Student: The target is the cyanophage baseplate Pam3 plug gp18 domain-containing protein.

Target sequence: MNLQEIPLTPNNQHFSITLAGQLLNMRIIWRDAAGWVMDLMNSADEVLISGAPLVPGVDLLAQYKHLGIKGALVVAVENTAEQYPSKTNLGLASHLYFIPESP

Starting minibinder: QDEIDRAEDRALRKLRSRRRRRAFRRLFREFRRDPDSPNFDFEPARIGGRRIFALRSDDDSILAIIFQNGNGSPVITAFLPLQ

The two are predicted to dock like this:
Amino acid sequence: MNLQEIPLTPNNQHFSITLAGQLLNMRIIWRDAAGWVMDLMNSADEVLISGAPLVPGVDLLAQYKHLGIKGALVVAVENTAEQYPSKTNLGLASHLYFIPESP
Amino acid sequence: QDEIDRAEDRALRKLRSRRRRRAFRRLFREFRRDPDSPNFDFEPARIGGRRIFALRSDDDSILAIIFQNGNGSPVITAFLPLQ
């Protein structure tokens, strides 16, 4: 499979996830003006990425390719009236996808 | 038909570059003809009753995320600018 959905809910959350064979911990927290924000940690909870906003149109890993996570993290919003993940639509009408690099 | 054309128009408004708009038009024309085209070199994921595609344009200028509903209707939900 060349696309993996990271299942989210419209709540602050912290969970383990495997991306491209690498076991990681992810934290999603709502911040006032910043919206939904992602932290990514290794399996020992050492922070690898801190404060990445969940916004469409960018690869959330673009500045972190040195971490060796082979793929892209992309936000998609189904409803064209809302351009960003809202406090209430996360995991419902907005989604987080991991797109592994093709073999 | 009109829904698909409107979806394409909404997607094109998200692309600022003439090059990327043209690349998306070529990509989406092929997608409309055959979403399972081997030219895409992509195996879509299934999530609920939908297929989810992450398709590269033929000039590698964009990656498009497309939902295909059970009735075949597409929704273009995101672009990732590439090279």
């Amino acid at each position: 499979m060349n696309l993996q959905e990271i299942p989210l809910t419209p709540n602050n959350q912290h969970f383990s996830i495997t991306l491209a064979g690498q076991l990681l911990n992810m934290r999603i927290i709502w911040r006032d003006a910043a919206g939904w924000v992602m932290d990514l940690m290794n399996s020992a909870d050492e922070v690898l990425i801190s404060g990445a906003p969940l916004v469409p149109g960018v690869d959330l890993l673009a500045q972190y390719k040195h971490l060796g996570i082979k793929g892209a993290l992309v936000v998609a919003v189904e409803n064209t009236a809302e351009q960003y993940p809202s406090k209430t639509n996360l995991g419902l009408a907005s989604h987080l996808y991991f797109i592994p690099e093709s073999p | 038909q009109d829904e698909i054309d409107r979806a394409e128009d909404r997607a094109l408004r998200k692309l600022r570059s003439r090059r990327r708009r043209r690349a998306f038009r070529r990509l989406f024309r092929e997608f409309r003809r055959d979403p399972d085209s081997p030219n895409f070199d992509f195996e879509p994921a299934r999530i609920g009753g939908r297929r989810i595609f992450a398709l590269r344009s033929d000039d590698d200028s964009i990656l498009a995320i497309i939902f295909q509903n059970g009735n075949g209707s597409p929704v273009i939900t995101a672009f990732l600018p590439l090279q």

Tutor: The structures and binding effects here are all predictions, so experiments might show something different.

Student: Is binding predicted to be tighter or looser after the binder mutation I66V?

Tutor: Looser. This shortens a side chain in the binder's third strand by one carbon. Neither version has a reliable placement on the target, so no contact explains the drop. The starting design remains the baseline.

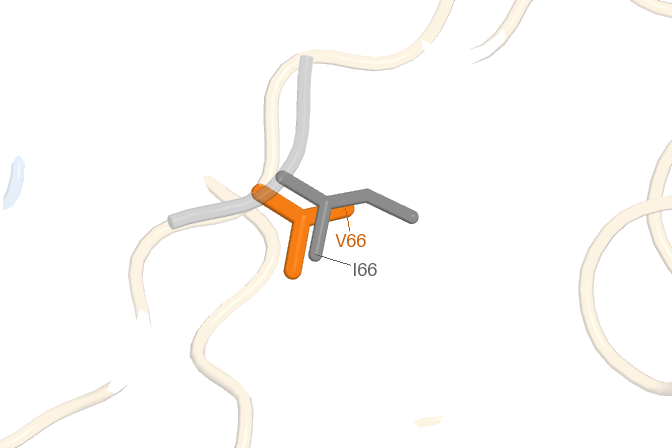
I66V, with no target residue near enough to draw; close-ups show old side chains in gray, new ones in orange and target residues in blue. Each close-up shows one of several predicted models, with close polar atoms joined by dashes; the text counts only contacts that most of the models share.

Student: Does P81A disrupt the predicted association?

Tutor: No, it is essentially unaffected. Alanine should give this binder loop more freedom than proline does, but the binding position stays uncertain. P81 is retained.

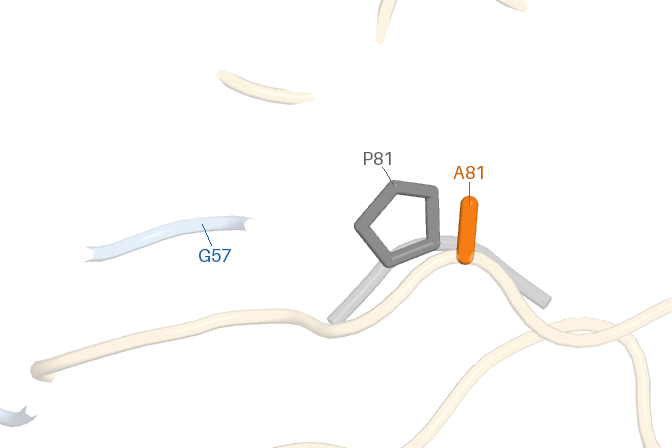
P81A near target G57.

Student: True or false: the design with F67Y and L80R is predicted to bind less tightly than the baseline.

Tutor: True. It adds a hydroxyl in the third strand and swaps a hydrophobic loop residue for a charged one. With two changes and no dependable placement, neither can be singled out, and both are dropped.

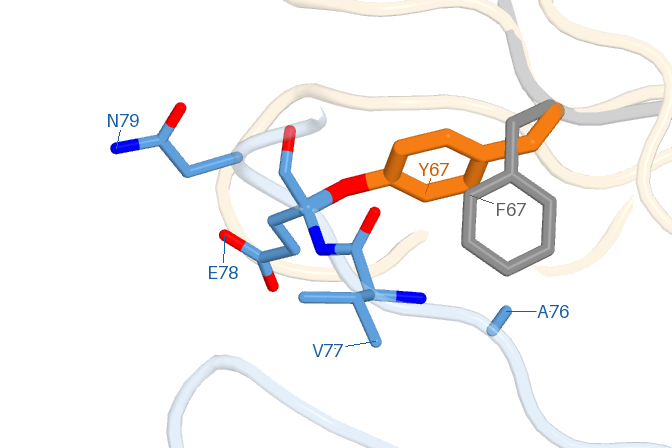
F67Y with target A76, V77, E78 and N79, the old binder overlaid on the new pose.

Student: Does A45P undermine the baseline's predicted binding?

Tutor: Yes. Position 45 is in the first strand, and proline lacks the backbone NH that strands use to pair. That could be the cost, though the complex is too uncertain to say. Alanine stays.

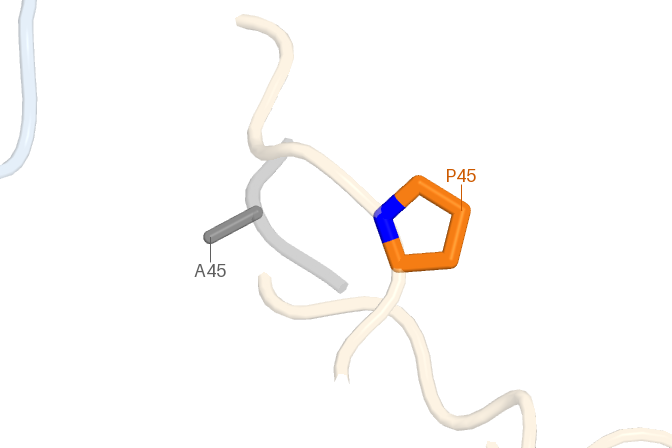
A45P, the old binder overlaid on the new pose, with no target residue in range.

Student: Is the design with E43I and R50H a stronger binder in the predictions?

Tutor: No, weaker. It removes a negative charge from a loop and a long, positive side chain from the second strand. The binder still has no settled position to explain the loss, and neither mutation is kept.

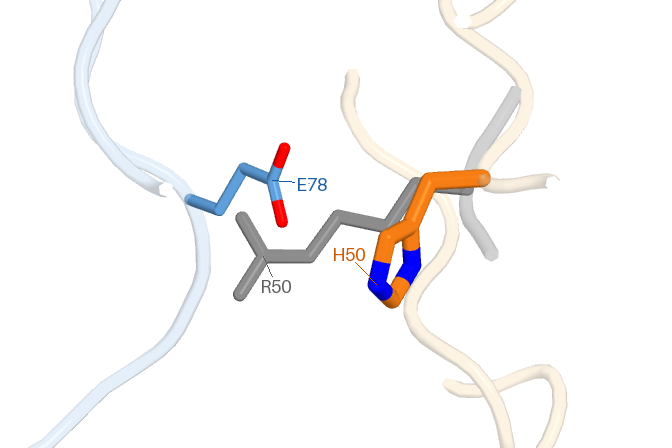
R50H near target E78, the old binder overlaid on the new pose.

Student: Should we expect tighter or looser binding after I52M?

Tutor: Looser. Methionine is more flexible than the branched isoleucine and may suit the second strand less well, but there are no trustworthy contacts to check that against. The baseline is unchanged.

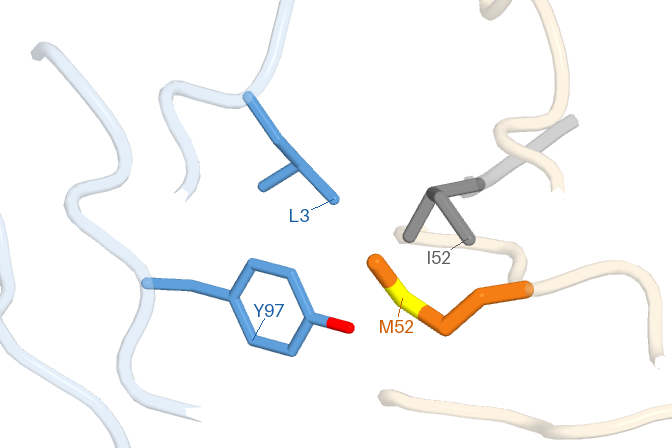
I52M beside target L3 and Y97.

Student: Do F42Y and T77N together disrupt the modelled association?

Tutor: No, they promote it, and the binder now has a credible placement. Its loop residue Y42 rests against target M1, L3 and I99 and hydrogen-bonds to the backbone of P100. In the fourth strand, binder N77 meets target V77 and hydrogen-bonds to its backbone. Both new side chains can pair with exposed backbone groups, but the credit can't be divided between them. This becomes the baseline.

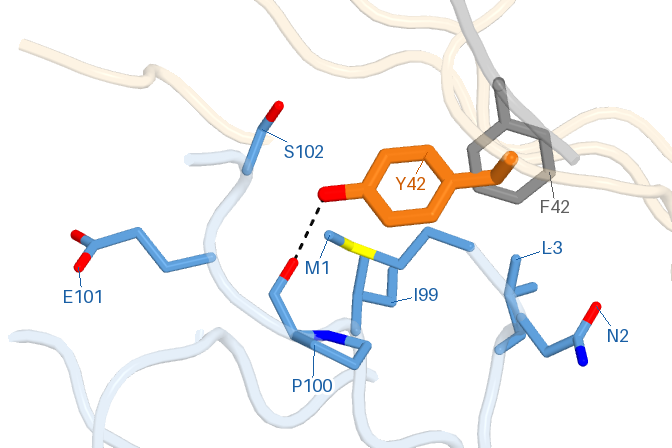
F42Y among target M1, L3, I99 and P100.

Student: True or false: L80Y is predicted to bind less tightly than this baseline.

Tutor: True, far less tightly. Binder L80, in a loop, nestles against target V58, D59 and V74, whereas with tyrosine the placement becomes unreliable again. The larger, more rigid ring may not fit there. Leucine stays.

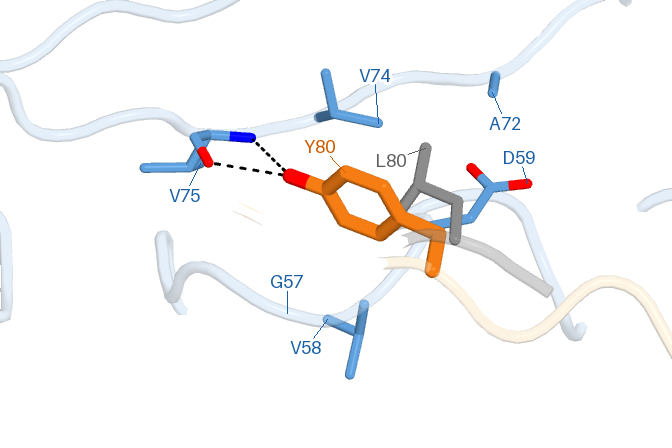
L80Y beside target V58, D59 and V74.

Student: Does L82R undermine what the baseline is predicted to do well?

Tutor: No, it builds on it. Near the binder's C-terminus, leucine has no consistent partner, while arginine just grazes target E101. Opposite charges may help, although so faint a contact is thin evidence. R82 joins the baseline.

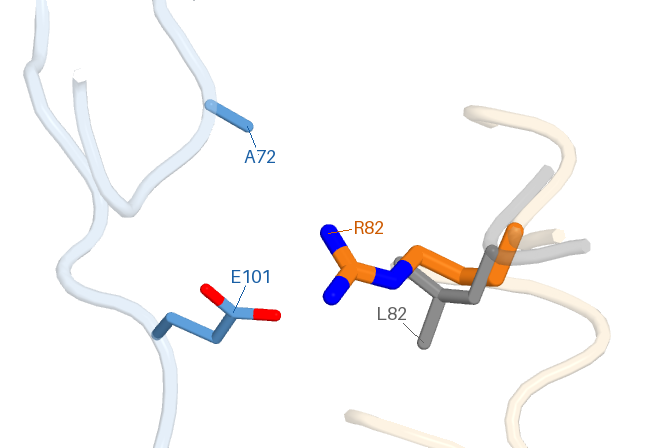
L82R with target A72 and E101.

Student: Is A78V predicted to be a stronger binder?

Tutor: Yes, much stronger, and it is carried forward. Direct contact doesn't explain this: the fourth-strand alanine brushes target G57, V74 and V75, and valine brushes only G57. Elsewhere, binder A45 and I52 come against target L3, and binder K14 hydrogen-bonds to the backbone of target T80. Binder F67 leaves target V77 and H95, and binder V75 leaves T80. Valine favors strands, so it may help seat the sheet as a whole.

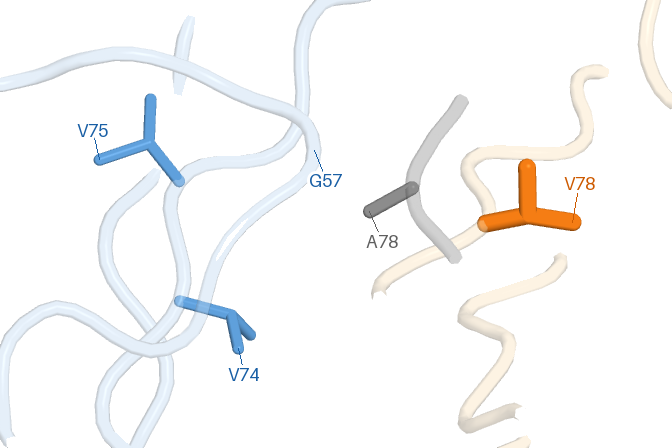
A78V near target G57, V74 and V75.

Student: Tighter or looser predicted binding after Q1M?

Tutor: Much looser. The binder's first residue has no lasting target contact in either form, yet the whole binder shifts. Its Y42 loses target I99 and the bond to P100, and its K14 loses T80, while binder R56 takes up the P100 backbone and I65 and F67 gain contacts. Why this mutation causes the shift is unclear. Q1 stays.

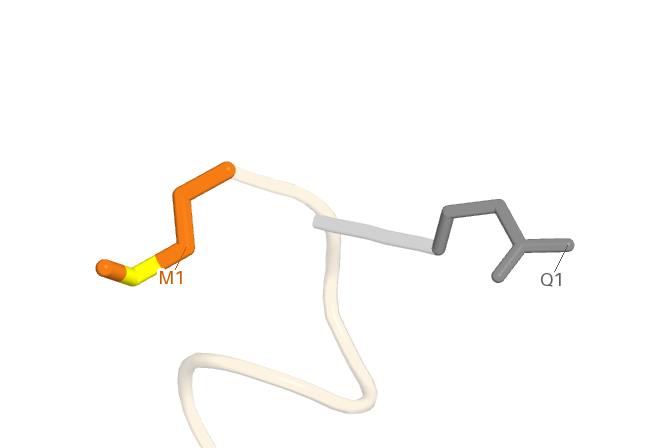
Q1M, the old binder overlaid on the new pose, with no target residue in range.

Student: Does N77F disrupt association in the predictions?

Tutor: Yes, severely. Binder N77 lies against target A76 and hydrogen-bonds to the backbone of V77. Phenylalanine touches both, but its ring cannot make that bond. Binder K14, A45 and F79 also lose contacts, though F67 gains target H95. The spot seems to favor a compact amide over hydrophobic bulk, and N77 is kept.

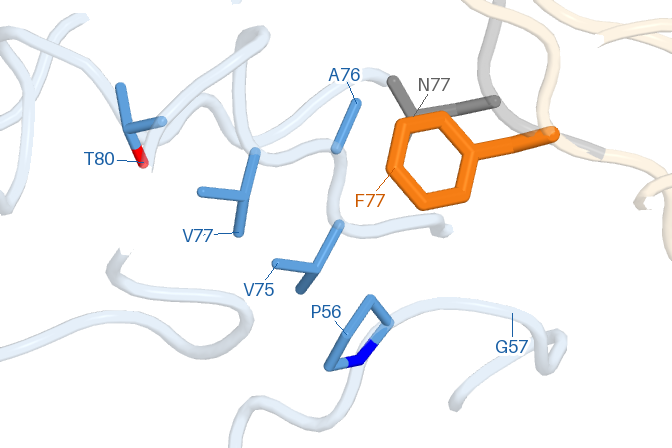
N77F beside target A76 and V77.

Student: True or false: I52V is expected to bind less tightly than the baseline.

Tutor: False, it is expected to bind more tightly. Both side chains sit against target L3 and Y97, so the partners don't reveal why. Valine keeps the branching with less bulk, perhaps a better fit, consistent with the longer methionine faring poorly earlier. V52 enters the baseline.

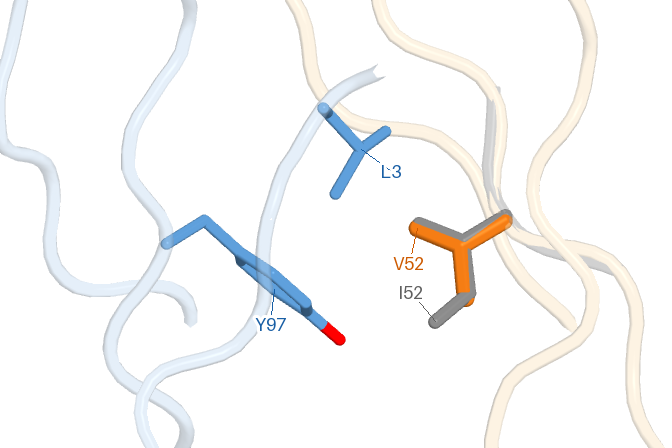
I52V against target L3 and Y97.

Student: Does N69F undermine the baseline's modelled binding?

Tutor: Yes, badly. This third-strand position meets target E78 either way, but phenylalanine offers that acid a nonpolar ring in place of an amide. Binder Y42 loses target M1 and I99, and binder K14 loses T80. A new salt bridge links binder R46 to target E5, but binder E43 also approaches that same negative charge. The rearrangement probably costs more than it gains, and N69 stays.

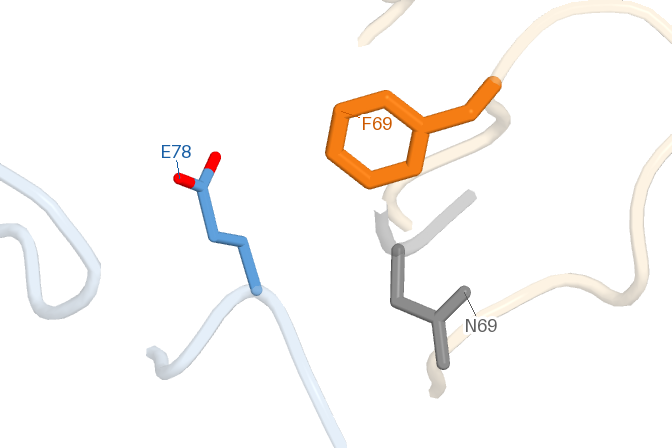
N69F beside target E78, the old binder overlaid on the new pose.

Student: Is F67Y on its own predicted to make a stronger binder?

Tutor: No, a far weaker one. Binder F67 leans on target E78. Tyrosine keeps that, adds target A76, H95 and Y97, and hydrogen-bonds to Y97, while binder A54 loses target I99. Accommodating the hydroxyl may pull the neighboring strand out of place, so extra local contacts need not help. F67 remains.

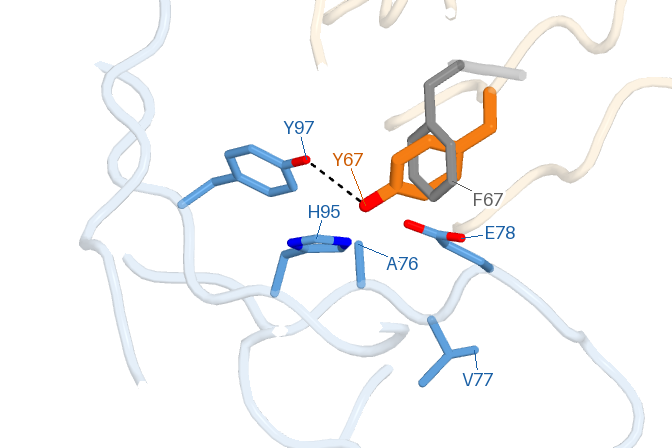
F67Y among target A76, E78, H95 and Y97.

Student: Tighter or looser after D9E, as modelled?

Tutor: Neither, really. The first helix keeps its charge, and neither acid holds a target contact. Binder I65 and F67 gain contacts around target A76, while binder V52 loses L3 and Y97 and binder K14 loses T80. These exchanges may balance out, and the K14 bond looks dispensable here. D9 is retained.

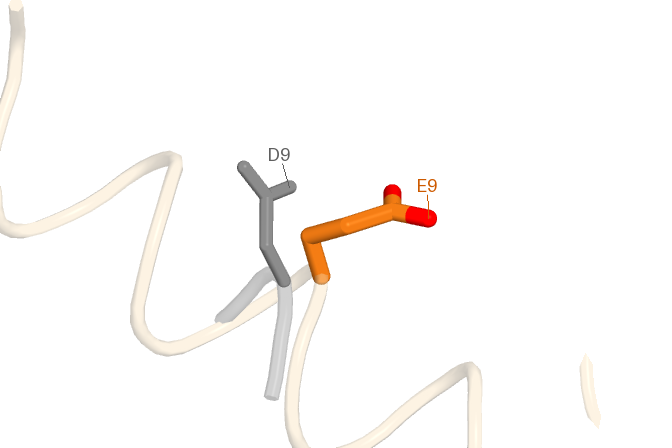
D9E, with no target residue near enough to draw.

Student: Does A54G disrupt the predicted association?

Tutor: Yes, greatly. From the second strand, the alanine methyl fits against target L3 and I99, whereas glycine only skims M1 and L3. Binder Y42 also loses I99 and P100, despite new contacts from binder R56 and I65. Removing the methyl probably leaves a gap in this hydrophobic cluster and loosens the strand. A54 stays.

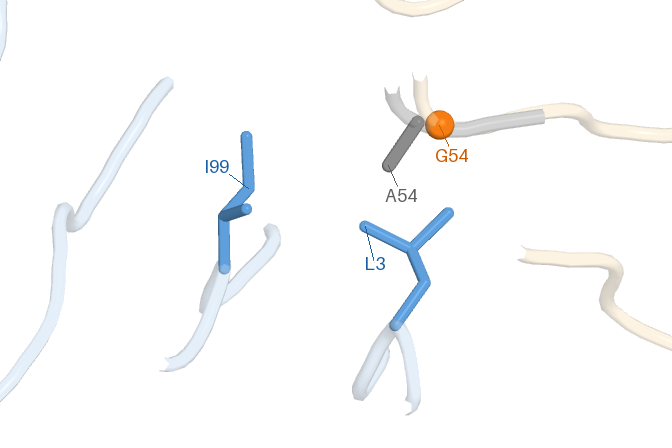
A54G beside target L3 and I99.

Student: True or false: I76V is predicted to bind less tightly than the baseline.

Tutor: True, by a wide margin. The fourth-strand isoleucine makes only glancing contact with target T80, and valine has no regular partner. Binder A45 loses target L3, V52 loses Y97 and K14 loses T80, while binder I65 and F67 gain contacts. Isoleucine may support the binder's own fold, but the contacts don't settle that. It is kept.

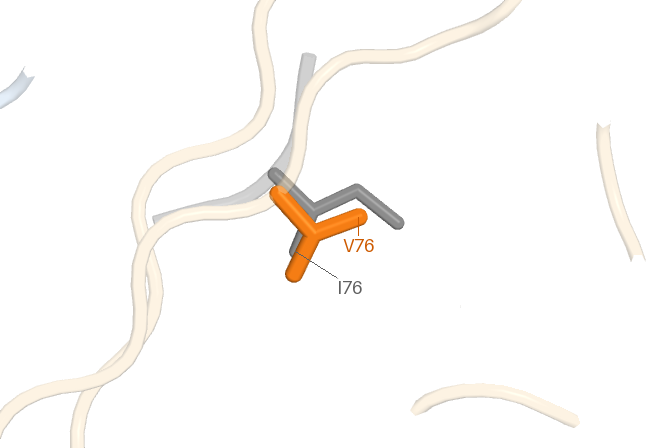
I76V, with no target residue near enough to draw.

Student: Does R10V undermine the baseline's predicted binding?

Tutor: Yes, heavily. Arginine in the first helix just reaches target T80, and valine does not. Binder K14, I47 and N69 lose target T80, E5 and E78 respectively, although binder I65 and F67 gain contacts. Valine suits helices poorly and removes a positive charge near an acidic target, and either could matter. R10 stays.

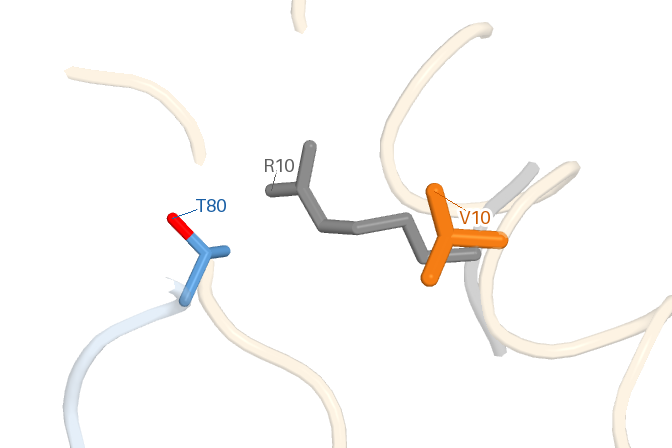
R10V near target T80.

Student: Which design comes out best overall?

Tutor: The one carrying F42Y, T77N, L82R, A78V and I52V. It is predicted to bind far better than the start, with a confidently modelled interface.

Final sequence: QDEIDRAEDRALRKLRSRRRRRAFRRLFREFRRDPDSPNFDYEPARIGGRRVFALRSDDDSILAIIFQNGNGSPVINVFLPRQ

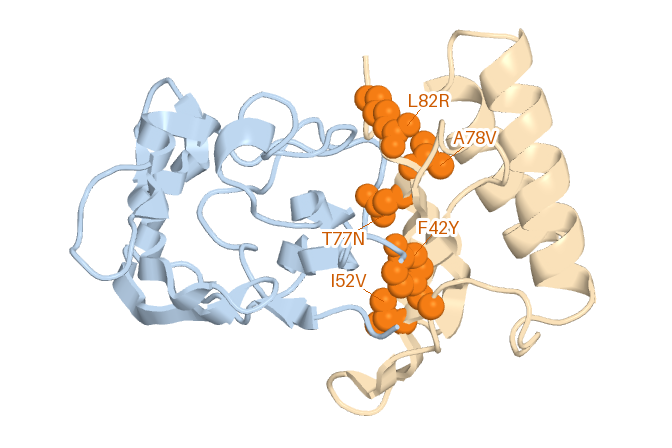
The final complex, with the target in pale blue, the binder in pale orange and side chains that differ from the start as orange spheres.

Student: What does this target want from a binder?

Tutor: The predictions favor a sheet that covers the target's hydrophobic patch at L3, Y97 and I99. Binder A45, I47, V52, A54, L63 and I65 supply that cover, with valine preferred at 52 and a methyl worth keeping at 54. Beside them, binder Y42 provides a ring for target M1, I99 and P100, plus a hydrogen bond to the P100 backbone.

Around target A76 to E78, they favor an amide at binder 77 for the V77 backbone, phenylalanine at 67 and a small polar residue at 69. Binder R50 forms a salt bridge with target E78 and a hydrogen bond to H95. Binder F79 covers target V58 and V74 to A76, while the L80 backbone pairs with target G57. Binder V78, I76, R82, R10 and Q1 are also favored, despite little or no direct contact.

The predictions disfavor aromatic rings at binder 69, 77 and 80, a hydroxyl on the ring at 67, and trimming 54 or 76. Added bulk or an extra hydrogen bond seems a poor trade when it unsettles the hydrophobic contacts around target L3 and I99.